The target is a Crp/Fnr family transcriptional regulator from Methylorubrum.

Target sequence: MVHLDPIQARPNIRLGSSGETGIGPLLLLIEPDPVVGLDLADALKGAGLRVFGPLPDAASGLTLLPHVSPDYVVIGLLQGDEAGANLIVSLRLRSIPFVAHGSPDATGGVPVDVLLYEPVLAQDVVASVLALPDGRAA

Starting nanobody, numbered sequentially rather than by an antibody scheme: QVQLQESGGGLVQAGGSLRLSCAASGNTSILNVMGWYRQAPGKEREFVAAILRSGSAVYADSVKGRFTISRDNAKNTVYLQMNSLKPEDTAVYYCASIKYDYWGQGTQVTVSS

This is the structural model for those sequences.
């Protein structure tokens, strides 16, 4: 049995798109639970990501998304979150790779490539982000 | 390149107010999303608030309703008005350019109980 430990793996994030500037990849974190948000932010930073957030809601993410142009997004979704569904649509239109966590009906029926059901561990979120494709050349 | 300099920190009683300033200089035309982060002793730096050049603002949940971020684009200065301060707001506050990872030196805010 081959042991793969995605939590200890180096990020999939390519410096090629960001390496010209000399700064690491930027991740936008949307997380309504402030305790979960701080825990996730710490874990993502430990994996080599620059973290913007946690922002408390998807509406804040929608406002900032065109102006920040993150390389990755992590979204914590709440039940009945129309702004969350709208953010997912916007991310897909912009070809920004993302990980969502929450209940399946929080997506408003919008397809989500990576959706983690609660309860979720910070290490599982990190592993999922590290497995995302290199999304954007900057 | 851009330089950011914070000012306005200090010691204040719980329930009090402070206003922080962040002056940007250098090639400031590239700055759009500006923000404040804070770092308490022994903790990681955490997001506080951000503002677009247009004036649209977003806030961390822990400060929403108590803090107001604003900016004066003509002066290339961003402000953080902090009201109803609590001891847990004690931290070094940093001004940052979100997209381009420019950071100020930080200003200490201490809230005594």

All structures and effects on binding here are computed predictions, not measurements.

Problem 1. With L52F+I98G, would the binder hold the target more firmly than the parent, meaning the best design so far?

Solution. No, far less firmly, by prediction. In the parent, binder L52 in CDR2 rests against target L64 and H67, and binder I98 in CDR3 against target F52 and V68. The variant cannot be placed reliably. Phenylalanine may crowd the first site while glycine empties the second, but their effects are not separated. The starting design stays.

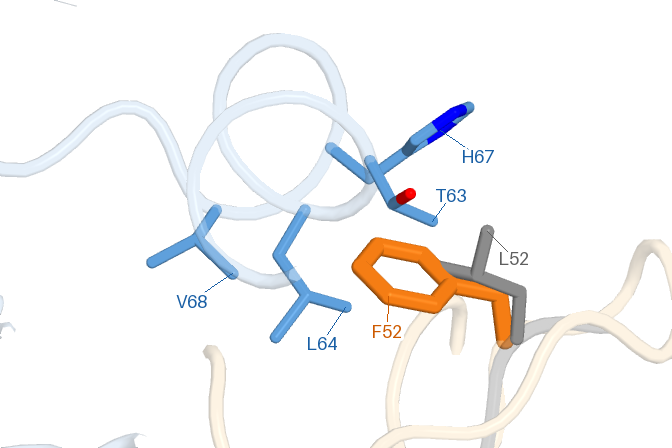
L52F is overlaid on the parent's pose near target L64 and H67, with the old side chain gray, the new one orange and target residues blue. The close-ups each come from a single predicted structure, whose polar contacts are dashed; the text follows the consensus of the predictions, so the two can differ.

Problem 2. Does K99V leave binding intact?

Solution. Yes, and predicted binding improves. Binder K99 only grazes target R50, H67, V68 and S69, whereas valine settles against target V68. The pose shifts, adding contacts from binder V33 to target F52 and binder V58 to target L55, plus a backbone hydrogen bond from binder I98 to target R50. A compact nonpolar group plausibly suits this spot better than a positive charge near arginine. K99V is carried forward.

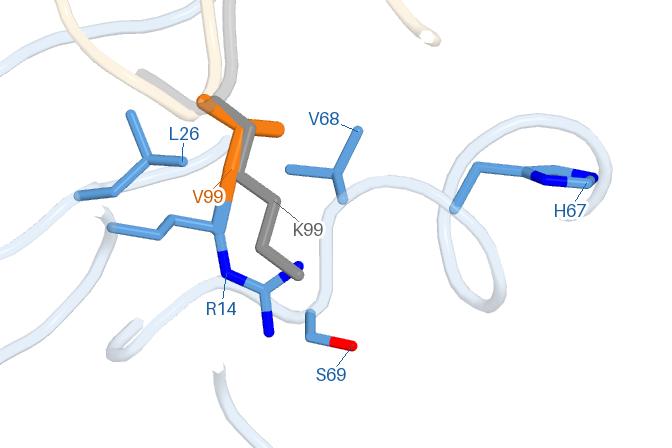
K99V is shown with target H67, V68 and S69.

Problem 3. How does I98V compare with the parent in affinity?

Solution. It is predicted to fall short, and is dropped. Valine keeps both the contact with target F52 and the backbone hydrogen bond to target R50. Elsewhere, binder Y37 loses its hydrogen bond to the target V51 backbone, binder V58 trades target L55 for T63, and binder K64 gains a salt bridge with target D57. The shorter side chain may fit less snugly, disturbing the surrounding interface.

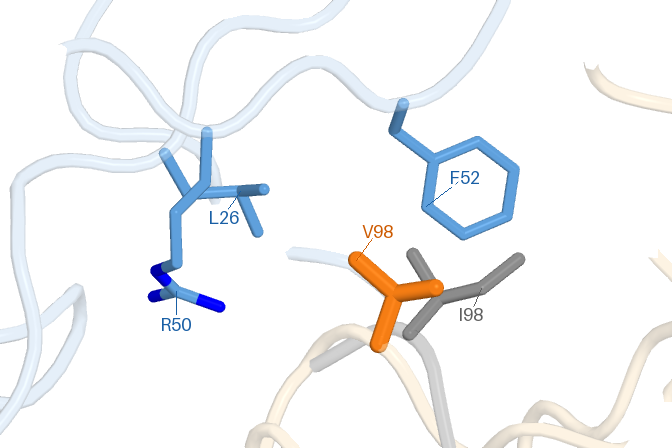
I98V is shown with target L26, R50 and F52.

Problem 4. Is L52M+I98K worth making?

Solution. Probably not; binding is predicted to fall sharply, so the parent stands. No dependable pose emerges. Lysine would put a charge where binder I98 meets the ring of target F52, and flexible methionine may fit target L64 and H67 less well than leucine. Either could be responsible.

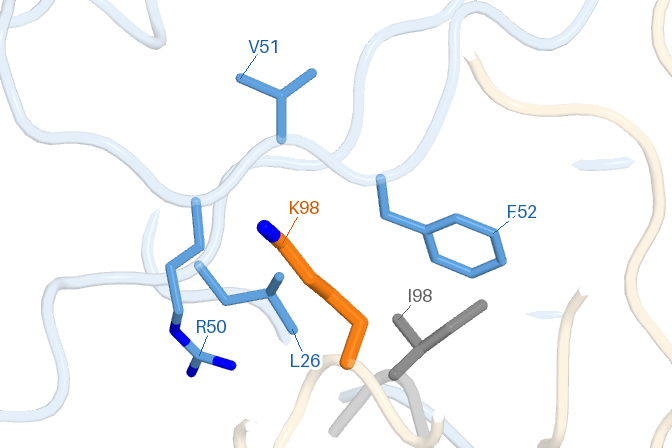
I98K is overlaid on the parent's pose near target R50 and F52.

Problem 5. Would Y59S+D101W give the binder a firmer hold?

Solution. Yes, a firmer hold is predicted. In CDR3, binder D101 lies against target R50, while tryptophan reaches both R50 and L26. Binder position 59 only brushes target P56 before and after. The pose shifts, costing binder V58 its contact with target L64 and binder I98 its backbone hydrogen bond. The broad indole ring may cover more surface, though this trial does not isolate it. Both mutations are kept.

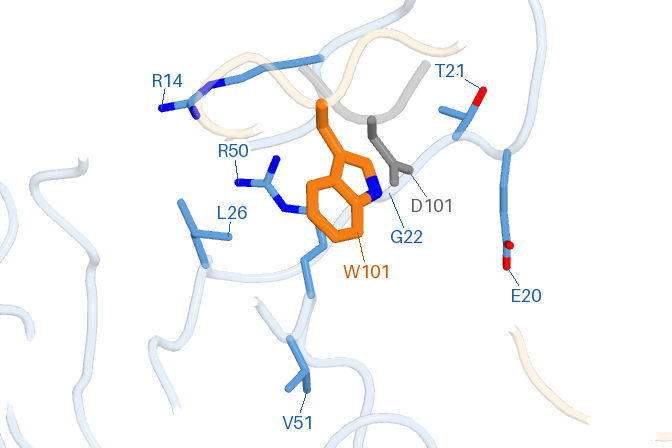
D101W is shown with target E20, L26 and R50.

Problem 6. Does V33I+V58A leave binding intact?

Solution. No, it greatly impairs predicted binding and is discarded. The binder adopts a different pose: its position 33, in CDR1, leaves target F52, H67 and V68 for L64, and its position 58, in CDR2, leaves target L55 and S60 for F52. Enlarging one valine while shrinking the other may spoil the original fit.

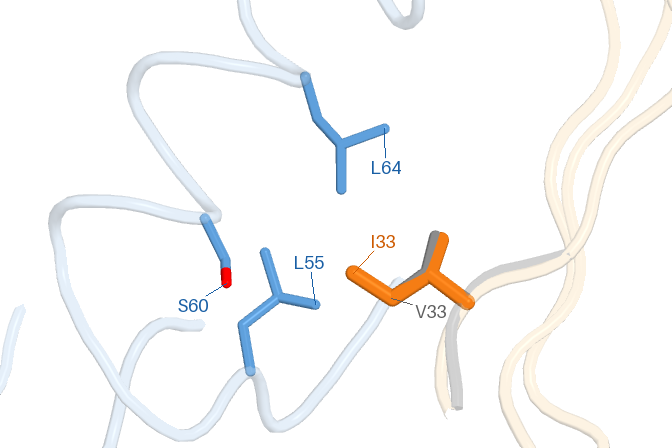
V33I is shown near target L55, S60 and L64, with the parent overlaid on the new pose.

Problem 7. How does the affinity of V99Y+Y102V compare with the parent's?

Solution. It is predicted to fall far short, and the parent remains. Binder V99 touches target V68, while binder Y102 has no consistent partner. Tyrosine may be too bulky at position 99, but without a trustworthy pose neither mutation can be singled out.

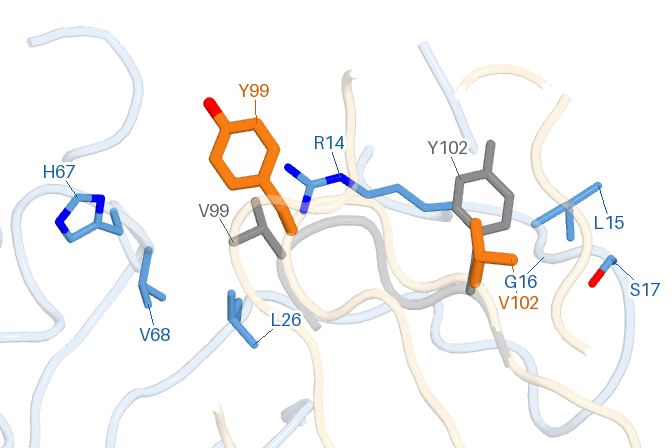
V99Y+Y102V is overlaid on the parent's pose near target R14, H67 and V68.

Problem 8. Is S59R+Y100F worthwhile?

Solution. Probably not; a large loss of binding is predicted, and neither mutation is kept. Binder S59 scarcely reaches target P56, and binder Y100 makes no lasting contact. The variant has no reliable placement, and these sparse contacts do not explain why.

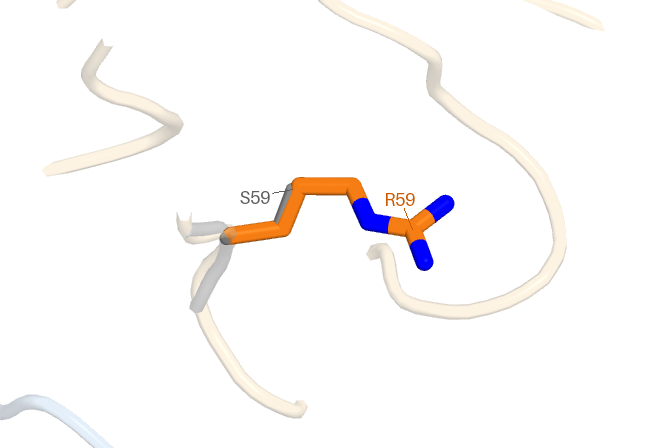
S59R is overlaid on the parent's pose, with no target residue close enough to draw.

Problem 9. With V99Q+W101D, would the binder grip more firmly?

Solution. No, its predicted grip is far weaker, so the parent is retained. Polar side chains replace binder V99, which meets target V68, and binder W101, which covers target L26 and R50. The variant's pose is uncertain, but lost nonpolar packing is a reasonable explanation.

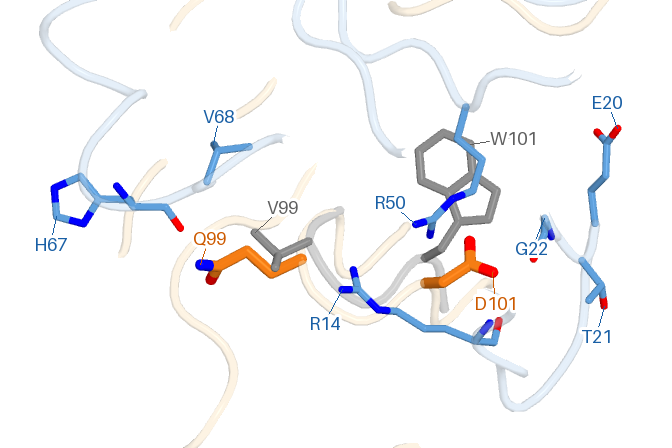
V99Q+W101D is overlaid on the parent's pose near target R50 and V68.

Problem 10. Does N32G+Y100L preserve binding?

Solution. No, it impairs predicted binding and is set aside. Glycine removes the hydrogen bond from binder N32 to target H67, while binder position 100 still has no steady partner. Binder W101 gains target V51, but binder V33 loses target F52 and binder V99 loses target V68. The hydrogen bond may steady this region, although Y100L could also contribute.

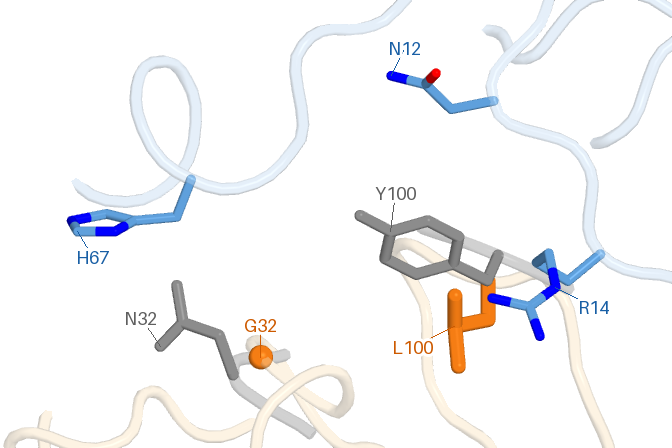
N32G+Y100L is shown with target N12, R14 and H67.

Problem 11. How does Y100H+W101Q measure up to the parent?

Solution. Its predicted affinity falls far short, leaving the parent in place. No convincing pose is found. Glutamine probably cannot replace the flat surface that binder W101 offers target L26 and R50. Binder Y100 lacks a steady contact, but replacing it might alter the loop's shape.

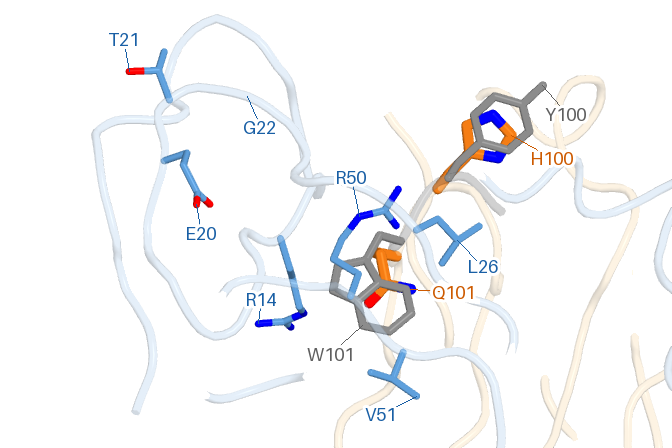
Y100H+W101Q is shown with target E20, L26 and R50.

Problem 12. Is V58H+Y102L worth making?

Solution. Probably, yes; a large gain in binding is predicted. Binder V58 touches target L55 and S60, whereas histidine hydrogen-bonds to S60 and lies along the target helix at S60, T63 and L64. The pose shifts, and binder D61 picks up target P56. Binder position 102 has no steady contact in either form. A ring that can both pack and hydrogen-bond seems suited to this partly polar helix, though its share is not isolated. Both mutations are carried forward.

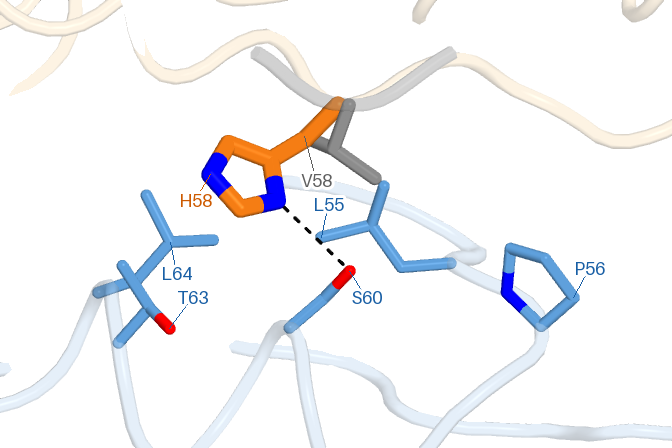
V58H is shown with target S60, T63 and L64.

Problem 13. Would L52F alone tighten the binder's hold?

Solution. No, the predicted hold is far weaker, and leucine stays. Binder L52 fits against target L64 and H67, but the variant cannot be positioned with confidence. This time the loss belongs to a single mutation, suggesting that a rigid aromatic ring is a poor shape for this spot on the helix.

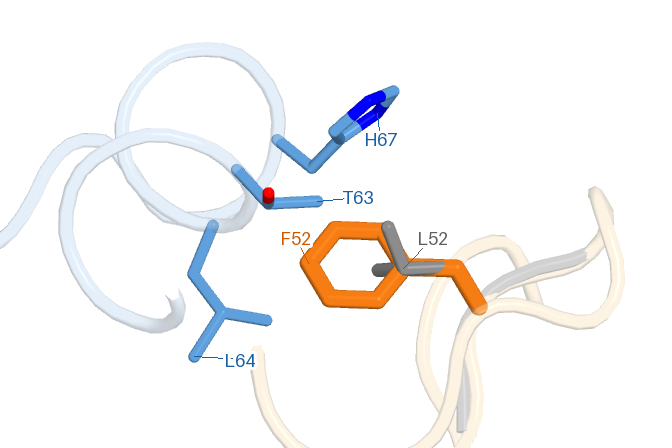
L52F is overlaid on the parent's pose near target T63, L64 and H67.

Problem 14. Does L52T+S56N leave binding intact?

Solution. No, predicted binding suffers greatly, and the pair is dropped. Threonine at binder position 52 keeps target H67 but loses L64. Binder N56 rests on target T63, which serine only grazed, and the shifted pose brings binder N32 against target H67. These additions may not repay the lost leucine-to-leucine contact, though S56N could carry its own cost.

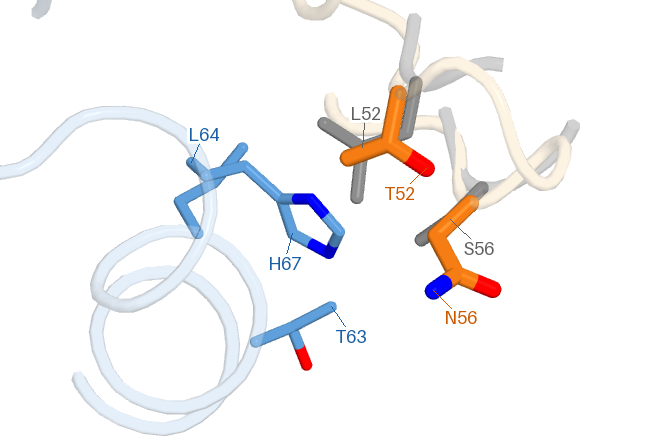
L52T+S56N is shown with target T63, L64 and H67.

Problem 15. How does W101D alone compare with the parent?

Solution. It falls far short in predicted affinity, so tryptophan stays. In this parent, binder W101 hydrogen-bonds to the target G19 backbone and covers target G19, E20, L26 and R50; aspartate retains only R50. As the pose shifts, binder V33, Y37 and D61 lose target V68, V51 and P34, respectively, while binder E44, E46 and I98 gain contacts with target D42, L38 and R50. The indole's breadth and hydrogen bond apparently matter more than a negative charge beside arginine.

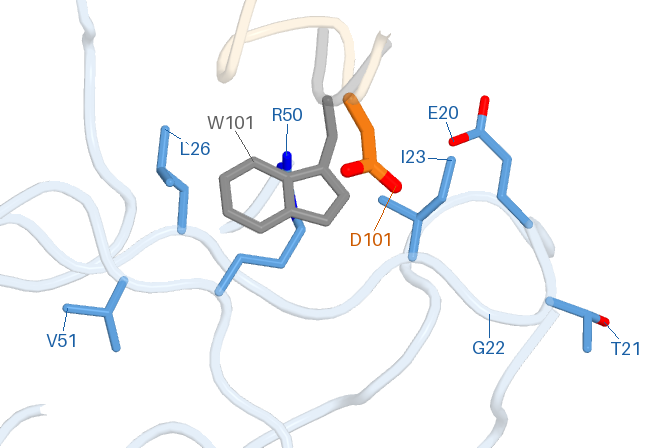
W101D is shown with target E20, L26 and R50.

Problem 16. Would A50W+S56A be worthwhile?

Solution. Probably not; predicted binding drops steeply, and the parent stands. Binder A50 sits against target F52, while binder S56 just brushes target T63. Tryptophan may not fit where a methyl group did, but the variant has no dependable pose and neither mutation is tested alone.

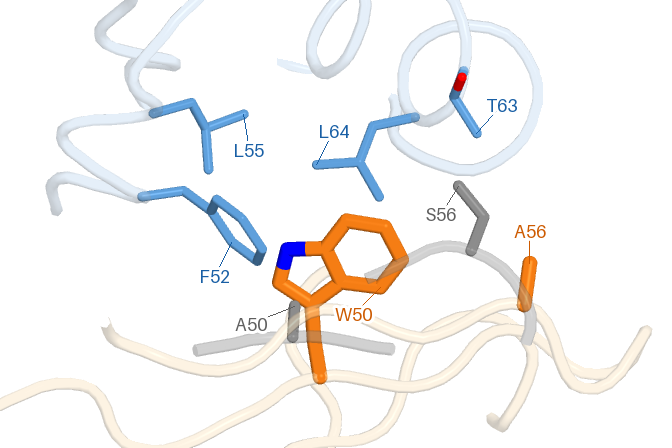
A50W+S56A is shown with target F52, L55, T63 and L64.

Problem 17. With S59A+I98L, would the binder hold on more firmly?

Solution. No, far less firmly, by prediction, and the pair is discarded. Binder S59 only skims target L55 and P56, whereas binder I98 presses on target F52. The variant's placement is unresolved. Leucine matches isoleucine in size but branches differently, which could upset the packing or the loop's backbone.

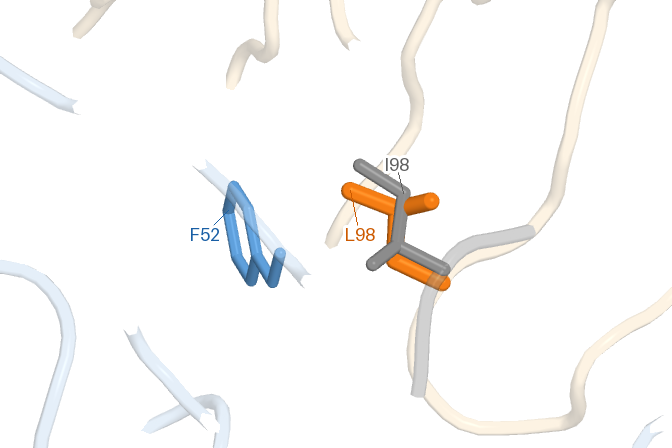
I98L is overlaid on the parent's pose beside target F52.

Problem 18. Does S59A alone leave binding intact?

Solution. Yes, predicted binding is essentially untouched, and the parent is retained. Although the pose shifts, alanine skims target L55 and P56 as serine does. This points to I98L as the likely cause of the previous trial's loss.

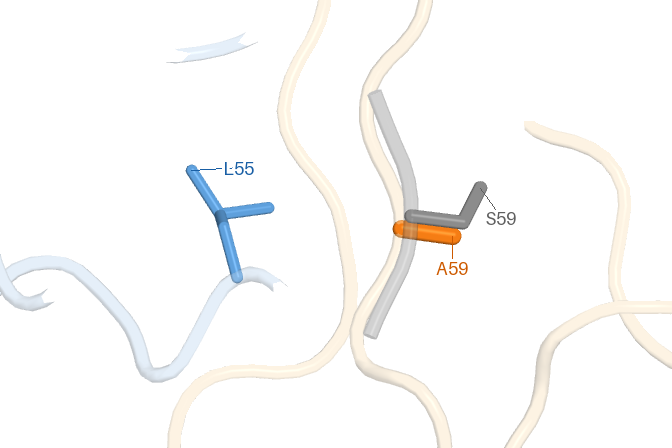
S59A is shown with target L55.

The best design carries V58H+Y59S+K99V+D101W+Y102L and is predicted to bind far better than the starting nanobody.

Final sequence: QVQLQESGGGLVQAGGSLRLSCAASGNTSILNVMGWYRQAPGKEREFVAAILRSGSAHSADSVKGRFTISRDNAKNTVYLQMNSLKPEDTAVYYCASIVYWLWGQGTQVTVSS

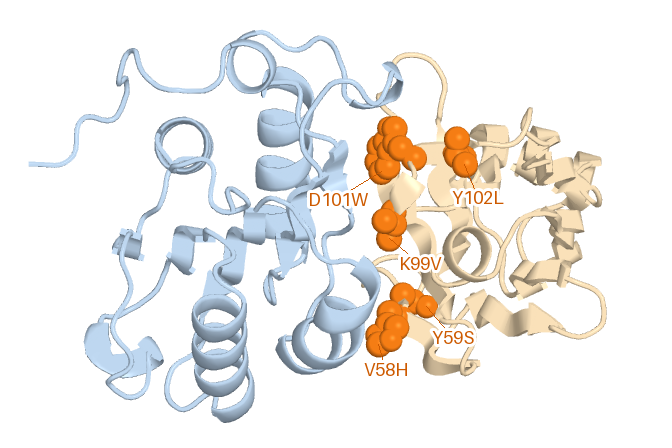
The final complex shows the target in pale blue and the binder in pale orange, with side chains that differ from the start as orange spheres.

The predictions favor a closely fitted nonpolar core, with binder V33, F47, A50 and I98 around target F52, and binder L52 against target L64 and H67. Shape appears to matter as much as hydrophobicity: isoleucine is preferred at binder position 98 over valine and probably leucine, and leucine at position 52 over phenylalanine.

Around that core, they favor a compact nonpolar residue at binder position 99 facing target V68, and tryptophan at 101 spanning target G19, E20, L26 and R50. The best model also has hydrogen bonds from binder H58 to target S60, binder N32 to target H67, and binder Y37 to the target V51 backbone, though none is tested alone. Binder position 59 accepts serine or alanine.

The predictions argue against resizing the binder's core side chains or putting aspartate at 101. On the weaker evidence of paired mutations, they also disfavor bulky rings at binder positions 50 and 99, a charge at 98 and glycine at 32.